A lysine stood out at the binding site of the winged helix DNA-binding domain-containing protein from Lachnospiraceae. In the starting complex with a 64-residue minibinder, it paired with two acidic side chains and lay against a valine, serving as both a charged and a nonpolar partner. All structures and binding changes described here were computed, not measured.

Target sequence: MEIHSIPEAFQTKLRLAILSSLLTGKKSFRELKEITSSTDGNLGAQIKKLDELGYVEIEKAFVNNKPQTTCDITAFGREQFKEYVEMLEKLLKPKN

Starting binder: SAAARERERQRLLRILKSVLAKIRKKIGEIEGRTSKQTHKELVAELVELIDEARKIVAGLDALN

The two are predicted to dock like this:
Amino acid sequence: MEIHSIPEAFQTKLRLAILSSLLTGKKSFRELKEITSSTDGNLGAQIKKLDELGYVEIEKAFVNNKPQTTCDITAFGREQFKEYVEMLEKLLKPKN
Amino acid sequence: SAAARERERQRLLRILKSVLAKIRKKIGEIEGRTSKQTHKELVAELVELIDEARKIVAGLDALN
Repeated sequence: MEIHSIPEAFQTKLRLAILSSLLTGKKSFRELKEITSSTDGNLGAQIKKLDELGYVEIEKAFVNNKPQTTCDITAFGREQFKEYVEMLEKLLKPKN
Repeated sequence: SAAARERERQRLLRILKSVLAKIRKKIGEIEGRTSKQTHKELVAELVELIDEARKIVAGLDALN
């Protein structure tokens, strides 16, 4: 049951690392790459997927005429992270 | 046997409780505490703890 109810956004270590990294605030693509030790292609694909699932949002802007991408966890993403940990903890408690 | 299965279930629940306590502590270290570890190290450890919890849950499901 619990394995089959794991949200898609939590199903890989890289997605977990991205979401965990963003708990402290938005981060650039470069910052996320350093934290996760990932490749550009893999990181970009996972961020895009998390955005499609509604867990993160992506902002693209120009700073000094250079593109800059930042990523931030959404309110939905934070709530889902919290609920996932709480769901795991419920397995420890007797049910009435 | 049913007795052996129940002992294994209780063992896995005990480990899961320990892992979940560590997860809560690590989240706290990431979000609001000074730590000697870097942000990268904290994130890597949280990911491994969550992965361990998922494996324990799979073990519990297999006992049903």

The binder's first helix lay along target Val85, Leu88, Glu89 and Leu92. Its second crossed target Lys13, Leu16, Ala17, Ser20 and Ile35. Every mutation was made in the binder, and each variant was compared with the baseline, the best design up to that point.

## Variant 1: positions 30 and 46

Isoleucine 30 was changed to valine and leucine 46 to glutamate. The isoleucine, in helix 1, had grazed target Ser20, Leu23 and Thr24, and the leucine, in helix 2, target Ser20 and Phe81. Applied to the baseline, the pair was predicted to disfavor binding strongly and was dropped.

Glu46 formed a hydrogen bond to target Ser20, while binder Ile23 lost its packing against target Val85. One hydrogen bond probably could not repay the cost of partly burying a charge.

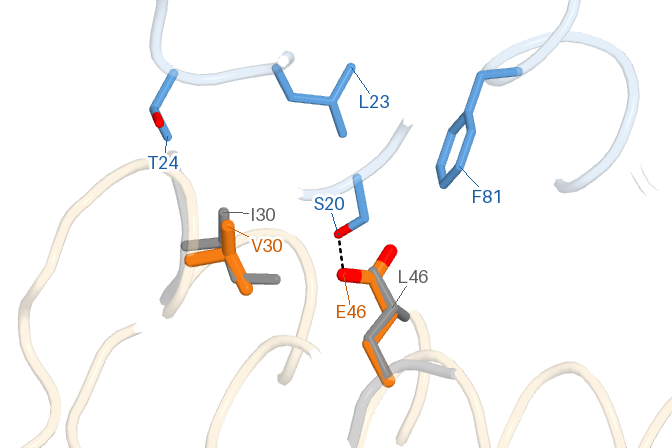
Isoleucine 30 to valine and leucine 46 to glutamate, with old side chains gray, new ones orange, and target Ser20, Leu23, Thr24 and Phe81 blue. Dashes in these pictures mark polar contacts in a single prediction; the text follows the consensus of the predictions, so the two can differ.

## Variant 2: positions 17 and 27

Helix 1 was altered by lysine 17 to tryptophan and isoleucine 27 to phenylalanine. The lysine had rested on target Leu92, and the isoleucine had brushed target Phe81 and Val85. The binder's predicted grip was greatly loosened, and the baseline stood.

No reliable binding arrangement emerged, so contacts could not explain the loss. Two larger aromatic groups may have been difficult to accommodate together.

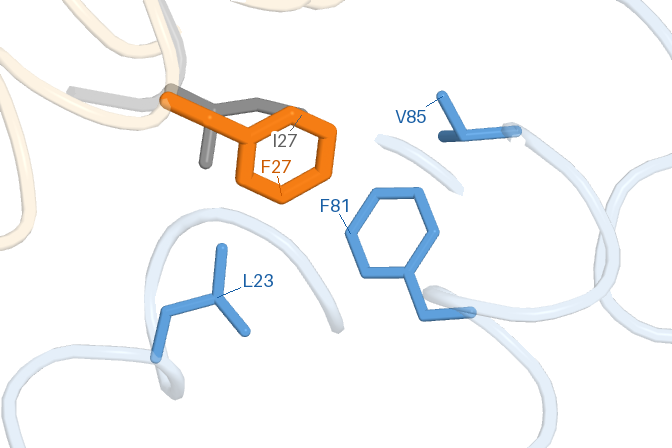
Isoleucine 27 to phenylalanine, with target Leu23, Phe81 and Val85.

## Variant 3: positions 24 and 46

Arginine 24, which lay against target Val85 and formed a salt bridge with target Glu89, became phenylalanine, as did the lightly engaged leucine 46. The substitutions sharply reduced predicted affinity and were discarded.

Phe24 met target Val85 and Glu89, and Phe46 met target Ser20 and Phe81. Elsewhere, contacts with target Tyr84 appeared while some other packing was lost. The missing salt bridge or crowding at position 46 may have outweighed the additions.

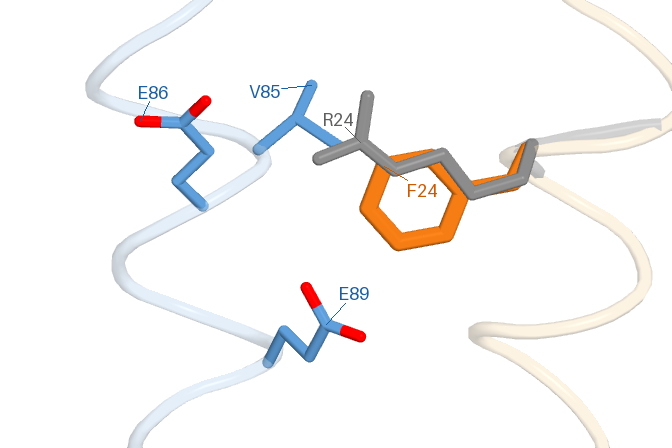
Arginine 24 to phenylalanine, with target Val85, Glu86 and Glu89.

## Variant 4: positions 31 and 39

Glutamate 31 was changed to isoleucine and histidine 39 to phenylalanine. The glutamate had skimmed target Leu23, Thr24 and Arg78. The histidine, in helix 2, had contacted target Ser21, Thr24 and Ile35 and hydrogen-bonded to that serine's backbone. The prediction flagged a possible affinity gain, and this variant became the baseline.

Phe39 gave up the hydrogen bond but kept all three neighbors and added target Lys27, while Ile31 only grazed target Thr24. A more hydrophobic ring plausibly suited this patch, although neither mutation was tested alone.

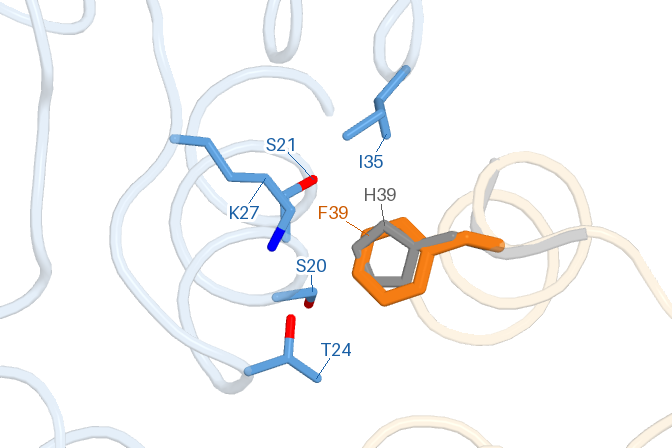
Histidine 39 to phenylalanine, with target Ser20, Ser21, Thr24, Lys27 and Ile35.

## Variant 5: positions 20 and 39

Leucine 20, seated against target Leu88, Glu89 and Leu92, became valine, and the newly placed phenylalanine 39 became methionine. Once both mutations were made, the modelled interaction was preserved at about the baseline level. Neither was retained.

Val20 kept the same partners. Met39 held only target Thr24 and Ile35, but packing appeared elsewhere, including binder Val43 against target Ser20, and may have compensated.

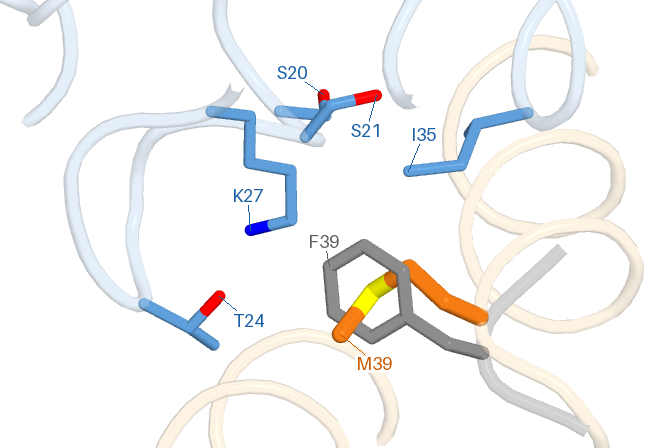
Phenylalanine 39 to methionine, with target Ser20, Ser21, Thr24, Lys27 and Ile35.

## Variant 6: positions 17 and 24

Lysine 17, beside target Leu92, was changed to methionine, and arginine 24, paired with target Glu89, to lysine. Introduced into this binder, they were a roughly neutral change for predicted binding and were not kept.

Met17 still touched target Leu92, and Lys24 maintained the salt bridge while leaning on target Val85. Each apparently conserved the useful feature: a flexible chain at 17 and a positive charge at 24.

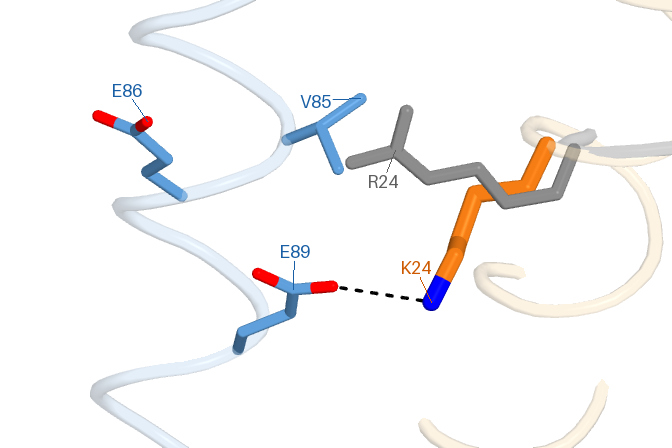
Arginine 24 to lysine, with target Val85, Glu86 and Glu89.

## Variant 7: positions 20 and 27

Leucine 20 to valine was combined with isoleucine 27 to phenylalanine. The leucine had contacted target Leu88, Glu89 and Leu92, while the isoleucine had scarcely reached target Phe81 and Val85. Applied to the baseline, the pair was computed to be about binding-neutral and was set aside.

Val20 again kept its neighbors, and Phe27 settled against target Leu23 and Phe81, but binder Asp51 lost its salt bridge to target Lys13. Tolerance of Phe27 here cast suspicion on the tryptophan in variant 2, though the backgrounds differed.

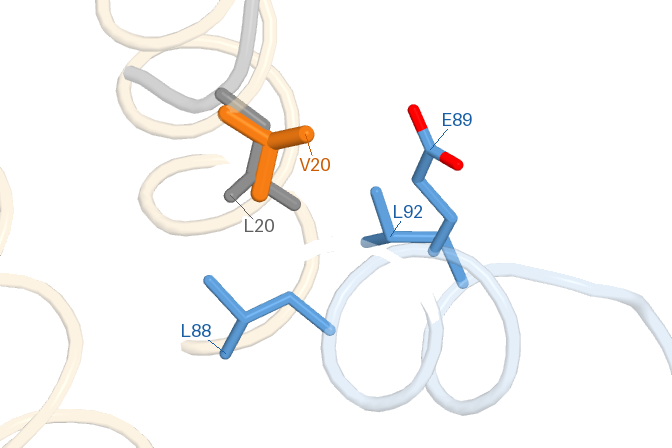
Leucine 20 to valine, with target Leu88, Glu89 and Leu92.

## Variant 8: positions 46 and 48

Helix 2 was altered by leucine 46 to asparagine and glutamate 48 to glutamine. The leucine had bordered target Ser20 and Phe81, and the glutamate had formed a salt bridge with target Lys13. The modelled grip was much loosened, and the variant was dropped.

Asn46 hydrogen-bonded to target Ser20, while Gln48 kept only a glancing contact with target Lys13. Removing an ion pair and replacing a hydrophobic side chain could both have contributed.

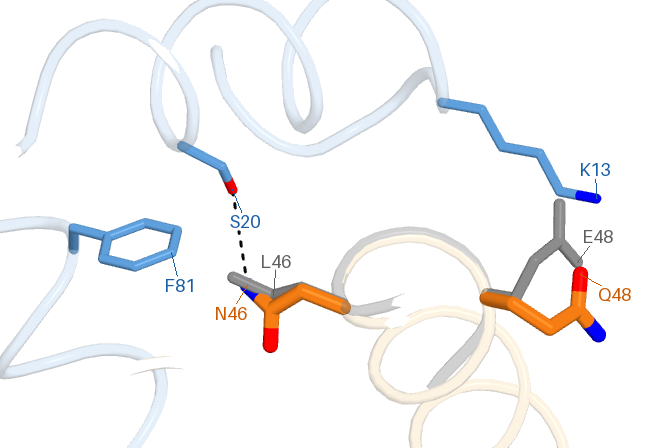
Leucine 46 to asparagine and glutamate 48 to glutamine, with target Lys13, Ser20 and Phe81.

## Variant 9: positions 16 and 43

Binder leucine 16, against target Leu92, became valine, and valine 43, against target Ala17 and Ile35, became alanine. The substitutions greatly reduced predicted affinity, leaving the baseline in place.

The binder could not be placed with confidence. Shortening a nonpolar side chain on each helix may have left gaps in both contact patches.

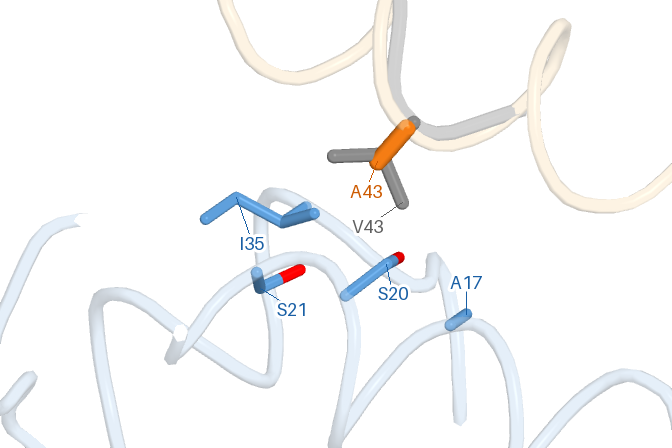
Valine 43 to alanine, with target Ala17, Ser20, Ser21 and Ile35.

## Variant 10: positions 23 and 61

Isoleucine 23, resting on target Val85, was changed to methionine, and aspartate 61, just reaching target Ile3, to histidine. The prediction flagged the pair as possibly having no effect on affinity, and it was not adopted.

Met23 only brushed target Val85 and Leu88, whereas His61 lay against target His4. Binder Leu16 gained target Leu91, and binder Asp51 lost its salt bridge. Small gains and losses may have cancelled.

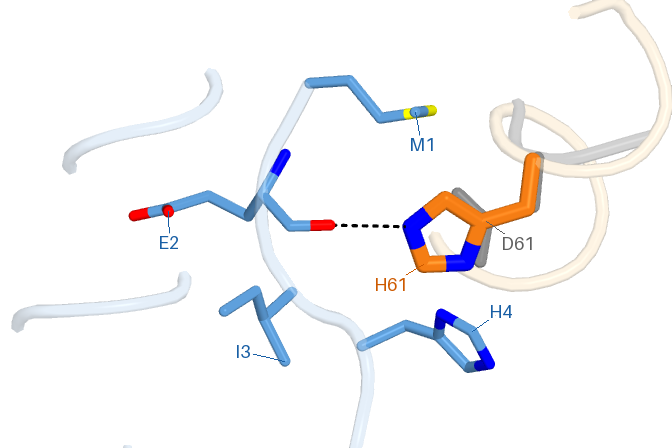
Aspartate 61 to histidine, with target Met1, Glu2, Ile3 and His4.

## Variant 11: positions 33 and 46

Arginine 33, in the connecting loop and faintly touching target Thr24, became lysine. Leucine 46, near target Ser20 and Phe81, became serine. Once these were made, the computed interaction was severely undermined, and both were discarded.

Lys33 packed against target Thr24, and Ser46 grazed only target Ser20. Such modest changes did not explain the loss. Leu46 may have supported the packing between the binder's own helices.

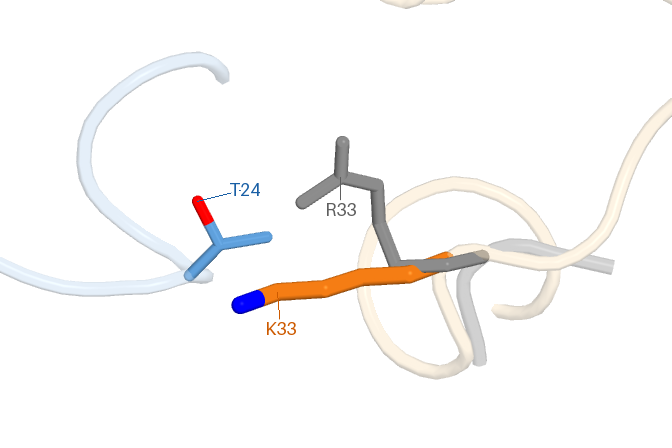
Arginine 33 to lysine, with target Thr24.

## Variant 12: positions 24 and 46

Arginine 24, the partner of target Glu89, was changed to glutamate, and leucine 46, at the edge of target Ser20 and Phe81, to phenylalanine. Introduced together, they were a major setback for predicted binding, and the baseline stood.

Glu24 put a negative charge close to target Glu89, probably turning attraction into repulsion. Phe46 again pressed on target Ser20 and Phe81, and its share of the loss could not be separated.

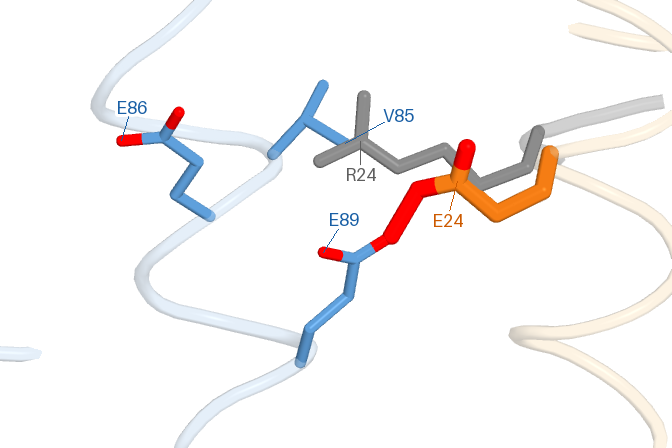
Arginine 24 to glutamate, with target Val85, Glu86 and Glu89.

## Variant 13: positions 43 and 47

Valine 43 and valine 47, one turn apart on helix 2, were each changed to alanine. The first had covered target Ala17 and Ile35, the second target Lys13, Leu16 and Ala17. Applied to the baseline, the pair was predicted to disfavor binding heavily and was dropped.

No dependable complex was obtained. Since target Ala17 offered only a methyl group, the binder probably had to supply the bulk for close packing.

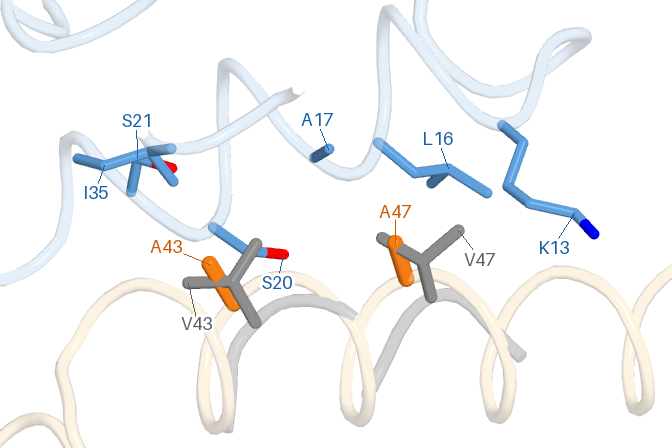
Valine 47 to alanine and valine 43 to alanine, with target Lys13, Leu16, Ala17, Ser20, Ser21 and Ile35.

## Variant 14: positions 30 and 53

The binder was altered by isoleucine 30 to asparagine and alanine 53 to tyrosine. Both had made marginal contacts, the former with target Ser20 and Thr24, the latter with target Leu88. The expected grip was greatly loosened, and neither was kept.

The new contacts were too uncertain to interpret. Tyrosine may have overfilled a small space, or asparagine may have weakened the binder's nonpolar packing.

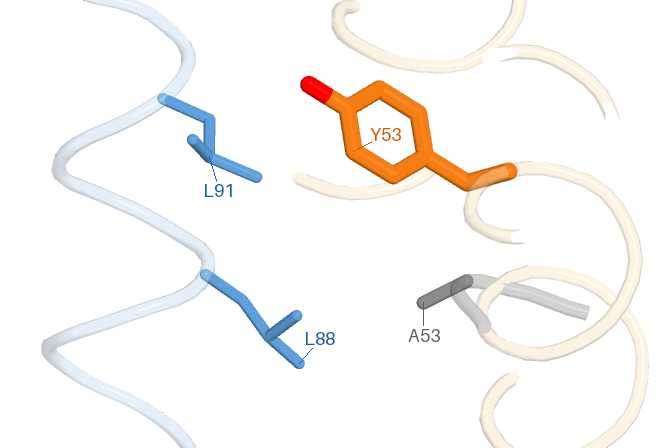
Alanine 53 to tyrosine, laid onto the earlier design's pose, with target Leu88 and Leu91.

## Variant 15: positions 52 and 54

In helix 2, glutamate 52, which had no persistent target contact, became lysine, and arginine 54, which lay against target Ile6, became glutamine. The substitutions greatly enhanced predicted affinity, and the variant became the baseline.

Gln54 kept target Ile6 and formed hydrogen bonds to target Tyr84 and the backbone of target Phe10. Binder Val57 and Asp61 engaged target His4, although binder Asp51 lost its salt bridge. An amide, able to donate and accept hydrogen bonds, may have seated this end of the helix better. Lys52 still had no steady partner, but an indirect contribution remained possible.

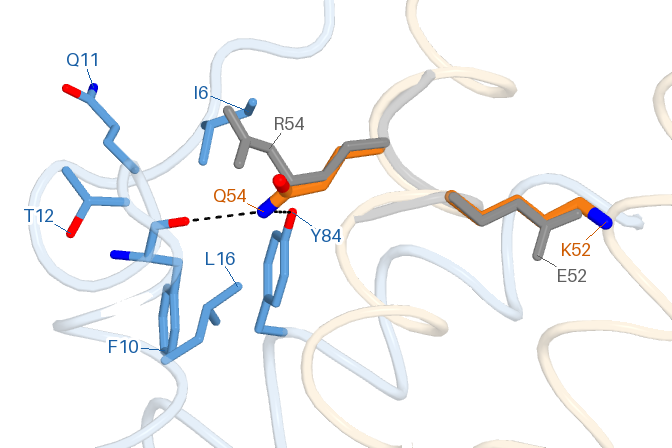
Arginine 54 to glutamine and glutamate 52 to lysine, with target Ile6, Phe10, Gln11, Thr12, Leu16 and Tyr84.

## Variant 16: positions 39 and 46

Phenylalanine 39, spanning target Ser21, Thr24, Lys27 and Ile35, was changed to tryptophan, and leucine 46, skirting target Ser20 and Phe81, to phenylalanine. The prediction flagged a possible affinity loss, and the baseline stood.

Trp39 retained only target Thr24 and Ile35, while Phe46 lay against target Ser20 and Phe81. Methionine 39 had shed the same contacts without evident cost, so the bulk of either new ring seemed a likelier cause.

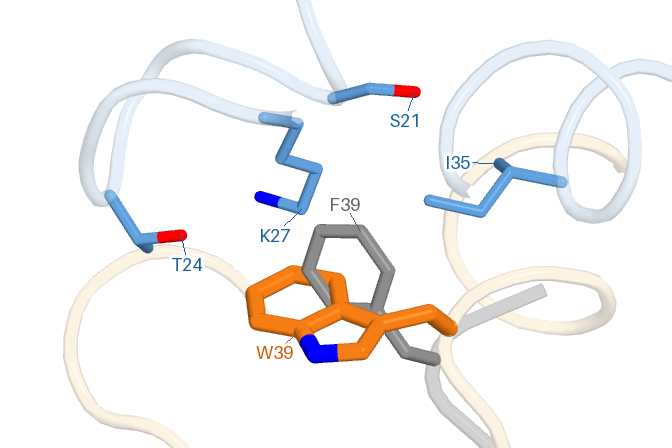
Phenylalanine 39 to tryptophan, with target Ser21, Thr24, Lys27 and Ile35.

## Variant 17: positions 31 and 50

Isoleucine 31, grazing target Leu23 and Thr24, was returned to glutamate, and isoleucine 50, against target Leu16, became phenylalanine. Once both were made, the predicted interaction remained about as in the baseline, which was retained.

Glu31 made the same faint contacts, while Phe50 reached target Leu16, Phe81, Tyr84, Val85 and Leu88. Either the broader packing added little, or the reversion offset it.

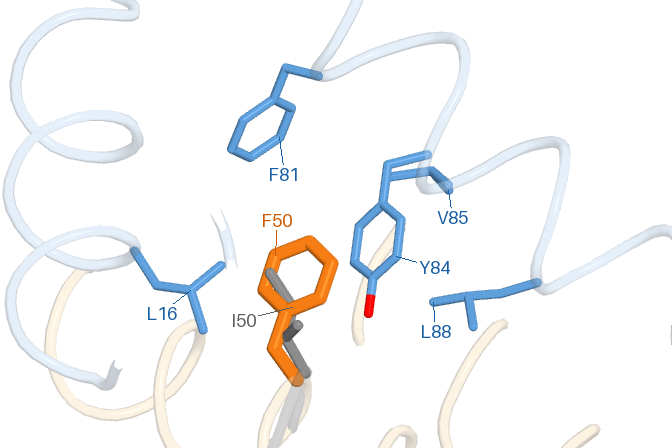
Isoleucine 50 to phenylalanine, with target Leu16, Phe81, Tyr84, Val85 and Leu88.

## The resulting design

Variant 15 was the best overall, with predicted binding far better than at the start. It carried glutamate 31 to isoleucine, histidine 39 to phenylalanine, glutamate 52 to lysine and arginine 54 to glutamine.

Final binder: SAAARERERQRLLRILKSVLAKIRKKIGEIIGRTSKQTFKELVAELVELIDKAQKIVAGLDALN

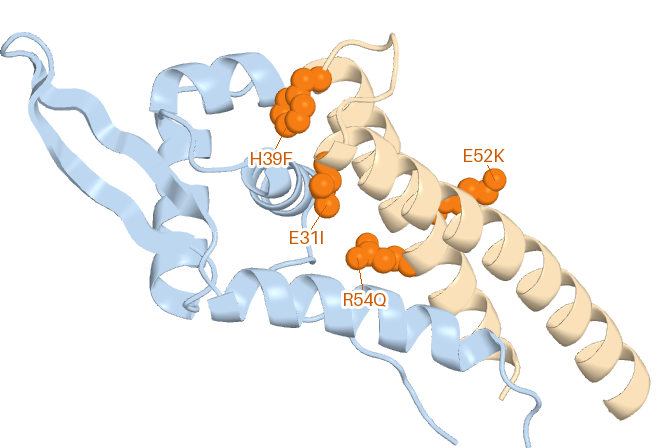
The whole final complex, with the target pale blue, the binder pale orange and side chains that differ from the start as orange spheres.

Because mutations came in pairs, preferences at single positions remained inferences. The predictions favored an aliphatic center, with binder Val43 and Val47 around target Ala17, binder Ile50 on target Leu16, and binder Leu16 and Leu20 against target Leu92. Valine at 20 and phenylalanine at 27 or 50 appeared tolerable.

Around that center, they favored binder Phe39 near target Thr24 and Ile35, a positive side chain at 24 facing target Glu89, and an acid at 48 facing target Lys13. They also favored binder Gln54 linking target Tyr84 to the target Phe10 backbone, with binder Val57 and Asp61 against target His4.

The predictions disfavored designs that trimmed the central valines, removed the charge pairs at 24 or 48, or carried large rings at 17 or 53. Every variant that replaced binder Leu46, whether with a charged, polar or aromatic residue, also fared worse, so they favored keeping this leucine despite its slight contact with the target.